An antibody Fv against a Flavobacteriaceae fibronectin type-III domain-containing protein

The target was a fibronectin type-III domain-containing protein from Flavobacteriaceae, possibly a single domain of it: MKRWILCLSLLCFSCDDITEVEDISEETLVVLAPVNDAVVITNNLTFTWEGVEAAETYHLQIATPNFASAVQIVKDTTLNTTSFATTLNNNSYQWRVRAEKSGYHTTYTTQNFRVEE

The starting binder was an antibody Fv: VH: DVQLQESGPSLVKPSQTLSLTCSVTGDSVKRRMWSWIRKFPGNRLEYMGYVDSDGETSYNPSLKSRISITRDTSKNQYYLDLNSVTTEDTATYYCANKSGEYWGQGTLVTVSA VL: DIVLTQSPATLSVTPGNSVSLSCRASQSVSNILHWYQQKSHESPRLLIKFASESMSGIPSRFSGSGSGTDFTLSINSVETEDFGMYFCQQDDNSPYTFGGGTKLEIK

The predicted pose of the binder on its target:
């Protein structure tokens, strides 16, 4: 008797699994390059990271010298790719990226780097 | 089903602060990113800014000295405050999630002496 | 700021005919360009994201194309419920911006 009721409950739970949007807030984004404290010797940079499953977009920002004491936010872009290329002047920077879906997002993954062309 | 509803005054005097509330049902304000957008007479849309699930904000630079977007997660609401308004702030104000999938119905705010 | 220029400003069409709406960006936005419809007294409705990805529930007569600076929204066999304003929007770079809109009206 008790075992039969549990089986019916499992079937009801399966019917209730339909959702419109995945919540990605607990996913972690992994950055590939530039890595923290990198010194980049060219003004033409490519920023890369691993994709987050179910992500629709990525929000990338670049600040100088860093976000806490930003003199300038030099990039603030939303992408549907896992790479971003741009040209930067010689300076110290911080960059961060997060995955986004339907108003949900991961935390930012943040790296320091410097450009010395 | 996510639903958004703007509320607040329809008339604000110049130099005052415009304050609007967006009430959210069907999802948690705490877990998503939420935007304010406005439409001026003449059909020009302006993206005002957003607040993320960590409470961090991003504002249109043209508004940065005057705008504040905040949340009350216990009421499941988020807010727009726009300081020092002029007649040029007359517009229909919309709340929406950041990706633009869910919008409120819009509320017309007139700034007039 | 990235300026999105929509043309024509007004497009008069007889229902059943097909139209194309143009959006041109002042600099490349890659494919990070979205299309909204707004009918009279309604909120904007997201039709197409990332230049060509149709949102769920959007009629198949709507399609988007383009990349970089030149984008097109196509409506095959316009229906009476399609009349209203159409806006393109970019969120490739802050501030995020909308085009000036194209009004689609009955001829």
């Amino acid at each position: 008797m008790k075992r039969w009721i549990l089986c019916l409950s499992l079937l009801c739970f399966s019917c209730d699994d339909i959702t419109e949007v995945e919540d990605i807030s607990e996913e972690t984004l992994v950055v590939l390059a530039p890595v923290n404290d990198a010194v980049v010797i060219t003004n033409n940079l490519t920023f890369t990271w691993e994709g987050v499953e179910a992500a629709e977009t990525y929000h990338l920002q670049i600040a100088t010298p860093n976000f806490a004491s930003a003199v300038q936010i030099v990039k603030d872009t939303t992408l549907n790719t896992t790479s971003f290329a741009t040209t930067l002047n010689n300076n110290s920077y911080q960059w961060r990226v997060r995955a986004e879906k339907s108003g949900y997002h991961t935390t930012y993954t943040t790296q320091n780097f410097r450009v010395e062309e | 089903d996510v639903q958004l509803q703007e509320s607040g005054p329809s008339l604000v005097k110049p130099s005052q602060t415009l304050s609007l509330t967006c009430s959210v049902t069907g999802d948690s304000v705490k877990r998503r990113m939420w935007s304010w957008i406005r439409k001026f007479p003449g059909n020009r849309l302006e993206y005002m800014g957003y607040v993320d699930s960590d409470g961090e904000t991003s504002y249109n630079p043209s508004l940065k000295s005057r705008i504040s977007i905040t949340r009350d997660t216990s009421k499941n609401q988020y807010y727009l405050d726009l300081n020092s308004v002029t007649t040029e702030d007359t517009a229909t104000y919309y709340c929406a999630n950041k990706s633009g999938e869910y919008w409120g119905q819009g509320t017309l705010v007139t700034v007039s002496a | 700021d990235i300026v999105l220029t929509q043309s024509p400003a007004t497009l008069s069409v007889t229902p059943g005919n097909s139209v194309s709406l143009s959006c041109r960006a002042s600099q490349s936005v890659s494919n990070i360009l979205h299309w909204y419809q707004q009918k009279s007294h309604e909120s904007p409705r997201l039709l197409i994201k990332f230049a060509s990805e149709s949102m769920s529930g959007i009629p198949s007569r709507f399609s988007g194309s383009g990349s970089g600076t030149d984008f097109t929204l196509s409506i095959n066999s316009v229906e009476t419920e399609d009349f209203g304003m159409y806006f393109c929007q970019q969120d490739d770079n802050s501030p995020y911006t909308f085009g000036g809109g194209t009004k689609l009206e009955i001829k």

Binder residues carry HC or LC, for heavy or light chain, and are numbered sequentially along each chain. All structures and binding outcomes here came from computation, with nothing measured.

The site spanned several strands and their neighbouring loops. The heavy chain met target Arg96 and Arg98 with acidic side chains, and also reached target Asp23 and the stretch from Ser102 to His105. The light chain lay against target Thr57 and the run from Thr77 to Asn80. The starting design served as the current lead until a variant displaced it.

The first variant, HC D52T, reduced predicted binding. HC Asp52, in CDR-H2, had formed a salt bridge with target Arg98. Threonine could not be placed reliably, so the missing charge was only a plausible explanation. The aspartate stayed.

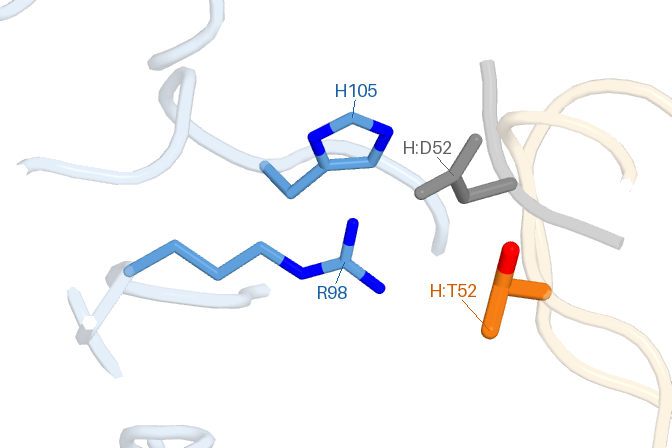
HC D52T is shown with the old side chain in gray, the new one in orange, and target Arg98 and His105 in blue. Only one of the repeated predictions is pictured each time, with dashes for its possible hydrogen bonds; the text follows the consensus of the predictions, so the two can differ.

With HC K98F, in CDR-H3, the modelled interaction got much weaker. The lysine had only grazed target Thr78, and the position of the phenylalanine was uncertain, so the contacts did not explain the loss. The edit was dropped.

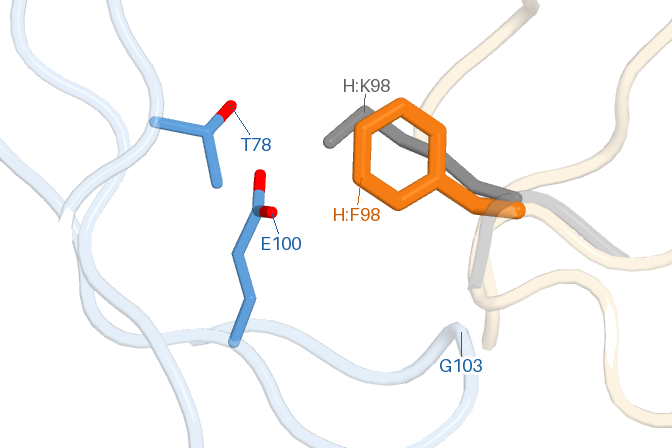
HC K98F is laid onto the earlier design's pose, beside target Thr78, Glu100 and Gly103.

LC D92S, in CDR-L3, greatly improved predicted binding. The aspartate had hydrogen-bonded to target Thr77 through both backbone and side chain. Serine instead paired its backbone with that of target Thr78, while LC Asn93 took up hydrogen bonding to Thr77. Elsewhere, HC Asp52 settled against target Arg98, and LC Phe50 left target Asn80. A small, neutral residue may have sat more comfortably along this strand, which carries the acidic target Asp76. This variant became the current lead.

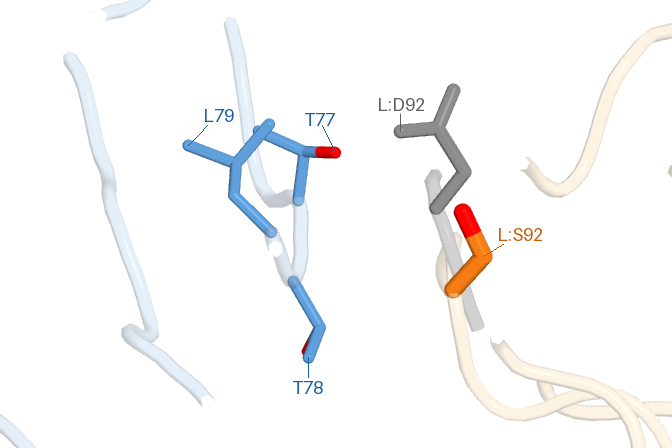
LC D92S appears with target Thr77, Thr78 and Leu79.

HC R32P, in CDR-H1, was computed to be favorable. Arginine had hydrogen-bonded to the backbone of target Ser102 and rested on Gly103 and Tyr104, whereas proline merely brushed that region. Its neighbours rearranged, however. HC Val29 packed against target Tyr104, HC Lys30 formed a salt bridge with target Glu26, and HC Arg31 traded its bridge to target Asp23 for a hydrogen bond to the Ser25 backbone. Proline restricts the backbone and perhaps favored a better-fitting loop, despite some lost CDR-H2 packing. The edit was carried forward.

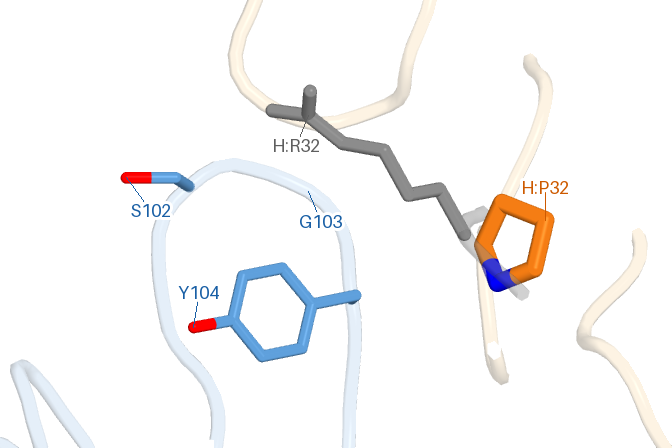
HC R32P is shown beside target Ser102, Gly103 and Tyr104.

LC I32L, in CDR-L1, left predicted binding essentially unchanged. Isoleucine had packed against target Thr78 and Leu79, and leucine kept only Thr78. Meanwhile HC Asn97 and HC Ser99 gained hydrogen bonds to the target backbone at Ser102 and Gly103, possibly offsetting that loss. The current lead kept isoleucine.

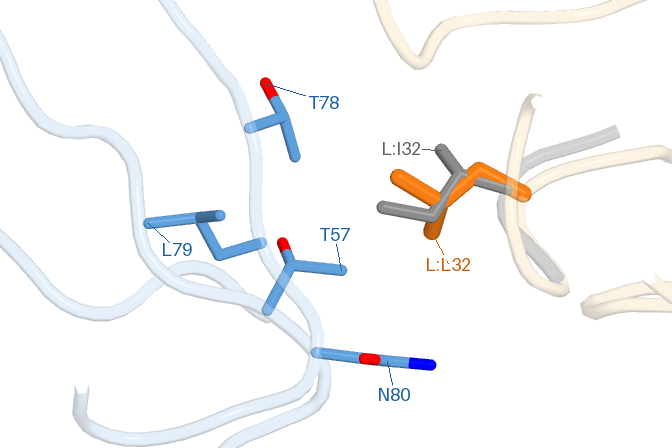
LC I32L appears with target Thr57, Thr78, Leu79 and Asn80.

At the same position, LC I32S sharply reduced predicted binding. Serine replaced the packing with a hydrogen bond to the backbone of target Thr78. LC Phe50 shifted from target Glu56 toward Thr78, Leu79 and Asn80, LC Lys49 lost its salt bridge to target Glu56, and HC Met33 came off target Tyr104. Since leucine had been tolerated, hydrophobic bulk here probably helped seat the whole binder. Serine was not kept.

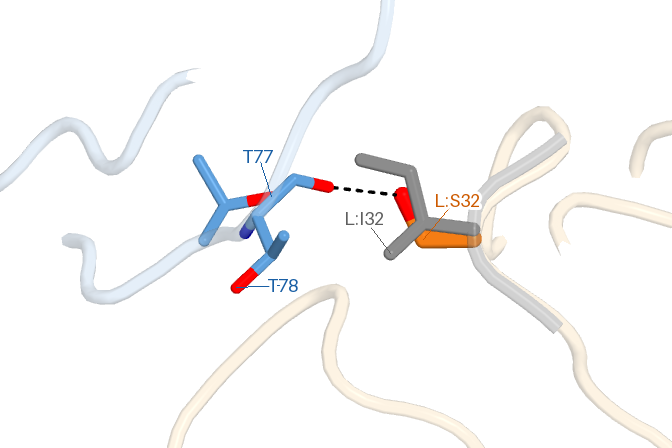
LC I32S is shown near target Thr77 and Thr78, with the old binder laid onto the new pose.

The next variant combined LC F50Y, D91N, S94Q and Y96P, and was computed to be unfavorable. LC Tyr50 kept the ring's packing against target Glu56 and Thr57 and added a hydrogen bond to Glu56. LC Asn91 preserved a backbone bond to target Thr78, and LC Gln94 gained packing and a backbone bond with target Asp76. LC Pro96 gave up tyrosine's faint contact with target His59 and Thr78, and CDR-H1 contacts shifted too. The added hydrogen bonds were evidently not enough, though no single edit could be blamed. All were discarded.

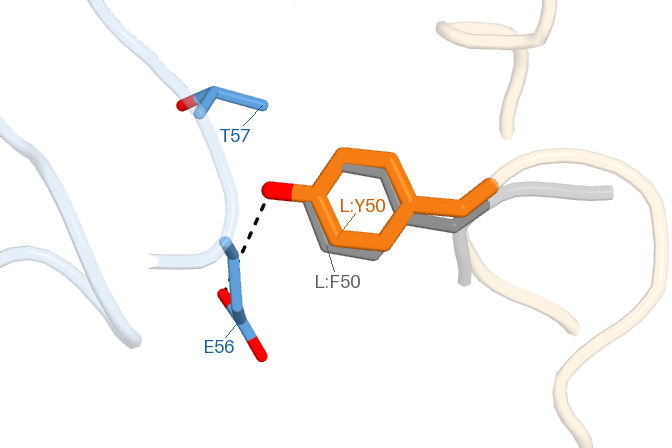
LC F50Y is shown with target Glu56 and Thr57.

With HC V29I, G55D and K98Y plus LC S30L, the modelled interaction got stronger. HC Ile29 lost valine's packing against target Tyr104, and HC position 55 had no lasting contact before or after. HC Lys98, by then bridged to target Glu100, gave way to a tyrosine lying against target Gly103. LC Leu30 covered target Leu79 and Asn80, where serine had scarcely reached Asn80. HC Arg31 also exchanged backbone hydrogen bonds for packing against target Tyr104 and salt bridges to Asp23 and Glu26, taking the latter over from HC Lys30. New packing and charge pairing may both have helped, but the credit belonged to the set, which became the current lead.

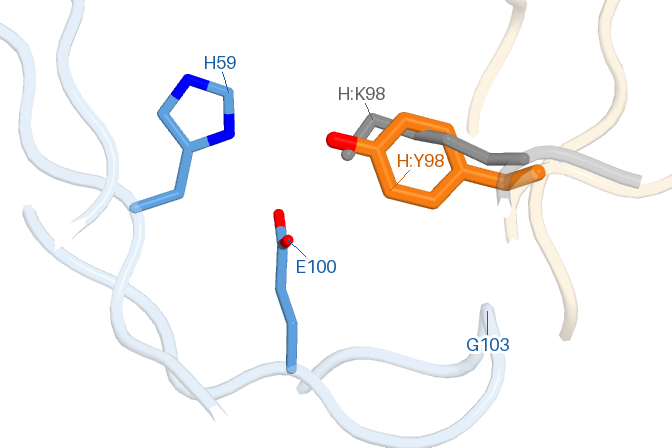
HC K98Y appears with target His59, Glu100 and Gly103.

HC D54E, Y98H and S99A, together with LC I32T, greatly reduced predicted binding. HC Glu54 lost a marginal contact with target His105. HC His98 left target Gly103 and only skimmed Thr78, while HC Ala99 let go of target Ser102. LC Thr32 barely reached the target, where isoleucine had packed against Thr57, Thr78 and Leu79. That echoed the serine result, although the thinner CDR-H3 packing could also have mattered. The current lead stood.

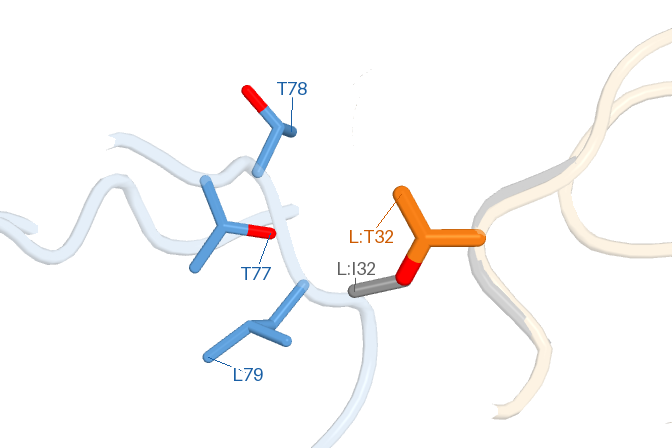
LC I32T is shown near target Thr77, Thr78 and Leu79, with the old binder laid onto the new pose.

A variant carrying HC P32K, S53E and S99G with LC I32L was computed to be strongly unfavorable. Beforehand, HC Pro32 had rested on target Tyr104, HC Ser53 had hydrogen-bonded to target His105, and HC Ser99 had leaned on target Ser102. None of the new residues could be located with confidence. The earlier tolerance of LC Leu32 pointed tentatively to the heavy-chain edits, and the variant was set aside.

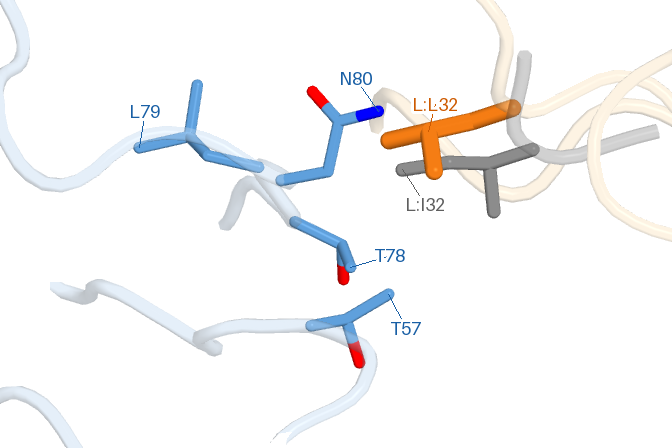
LC I32L is drawn beside target Thr57, Thr78, Leu79 and Asn80.

After HC R31K, M33A, E56D and Y98L, the modelled interaction got far weaker. HC Lys31 retained the salt bridges to target Asp23 and Glu26, and HC Asp56 the bridge to target Arg96. HC Ala33 kept a backbone bond with target Gly103 but lost methionine's packing across Glu100, Gly103 and His105, and HC Leu98 hardly met Gly103. With the charge pairs intact, lost packing seemed the likelier cause. Nothing was carried forward.

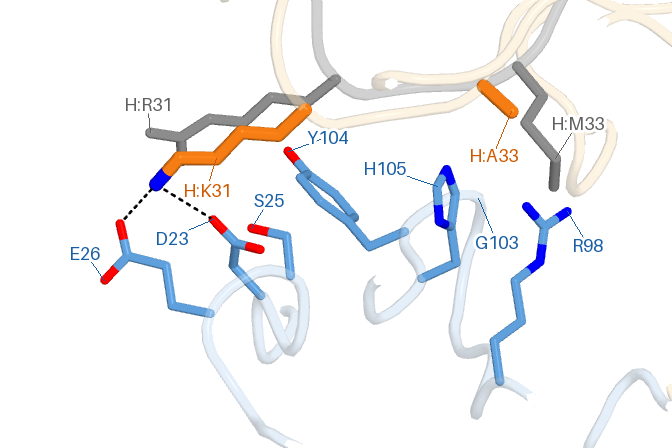
HC R31K and M33A appear with target Asp23, Ser25, Glu26, Arg98, Gly103, Tyr104 and His105.

LC F50T, in CDR-L2, reduced predicted binding. The phenylalanine ring had lain over target Glu56 and Thr57, and threonine, presumably too short, made no persistent contact. LC Leu30 and LC Ile32 also lost some packing, which new CDR-L3 backbone bonds to target Thr78 and Asp76 apparently did not repay. Phenylalanine stayed.

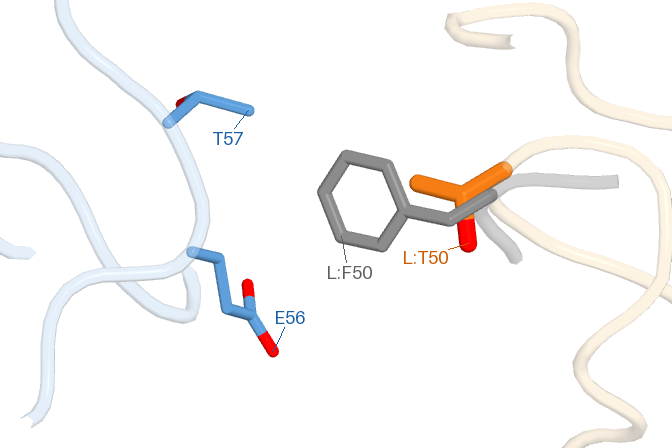
LC F50T is shown beside target Glu56 and Thr57.

HC S58R and S99G with LC L30M and S94N were computed to be unfavorable as a group. HC Arg58 turned a glancing contact with target Asp76 into a salt bridge, and LC Met30 still covered target Leu79 and Asn80. However, HC Gly99 lost the packing against target Ser102, LC Asn94 drew back from target Asp76, and LC Asn93 lost its hydrogen bond to target Thr77. These losses may have outweighed the new charge pair, and the current lead remained.

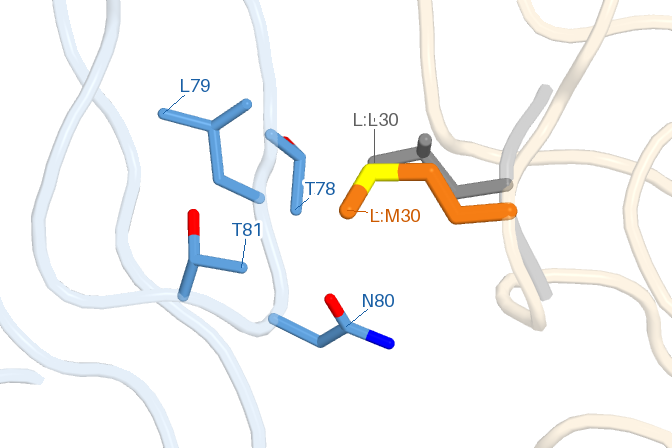
LC L30M appears with target Thr78, Leu79, Asn80 and Thr81.

Combining HC D54I and Y98H with LC L30I and S92D made the modelled interaction weaker. HC Ile54 lost a slight touch on target His105. HC His98 only grazed target Glu100 and Gly103, and LC Ile30 failed to reproduce leucine's packing against target Leu79 and Asn80. LC Asp92 kept the backbone bond with target Thr78, so that bond did not require serine. Looser packing or the restored charge could have been responsible, and the edits were dropped.

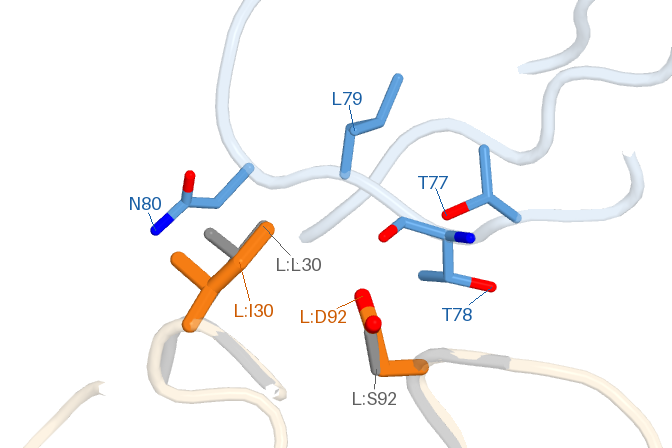
LC L30I and S92D are shown with target Thr77, Thr78, Leu79 and Asn80.

On its own, HC Y98R reduced predicted binding. Arginine made only faint contact with target Gly103, where tyrosine had packed. Glycine leaves the backbone exposed, which can suit a flat ring, yet phenylalanine had fared badly in the starting design. Tyrosine's hydroxyl or the surrounding edits may therefore have mattered too. Tyrosine was retained.

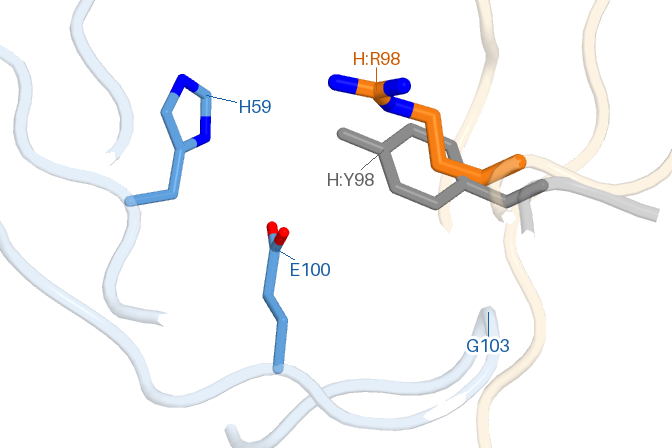
HC Y98R appears beside target His59, Glu100 and Gly103.

The best design overall carried HC V29I, R32P, G55D and K98Y with LC S30L and D92S. Its predicted binding was greatly improved over the start, and its interface was modelled with confidence.

Its sequence was: VH: DVQLQESGPSLVKPSQTLSLTCSVTGDSIKRPMWSWIRKFPGNRLEYMGYVDSDDETSYNPSLKSRISITRDTSKNQYYLDLNSVTTEDTATYYCANYSGEYWGQGTLVTVSA VL: DIVLTQSPATLSVTPGNSVSLSCRASQSVLNILHWYQQKSHESPRLLIKFASESMSGIPSRFSGSGSGTDFTLSINSVETEDFGMYFCQQDSNSPYTFGGGTKLEIK

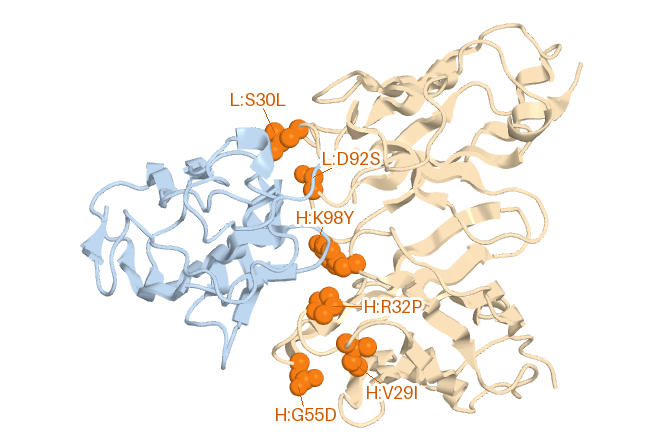
The whole final complex is shown with the target in pale blue, the binder in pale orange, and side chains that differ from the start as orange spheres.

So what did this target want from a binder? In the light chain, the predictions favored hydrophobic cover over target Thr57, Thr78 and Leu79, with isoleucine or leucine at LC 32 and phenylalanine at LC 50. They also favored a small, neutral serine at LC 92, alongside the backbone of target Thr78. Leucine at LC 30 fitted this pattern, though it was only tested in combination.

In the heavy chain, the predictions favored proline at HC 32, tyrosine over arginine at HC 98, and aspartate at HC 52 facing target Arg98. The modelled interface also drew on HC Met33 and HC Ser53 around target His105, a positive charge at HC 31 for target Asp23 and Glu26, and an acid at HC 56 for target Arg96, although none of these was tested alone.

The predictions argued against small polar residues in place of the packing side chains at LC 32 and LC 50, aspartate at LC 92, and, at least in the starting design, phenylalanine at HC 98. They also cautioned against counting on an extra hydrogen bond or salt bridge to make up for lost packing.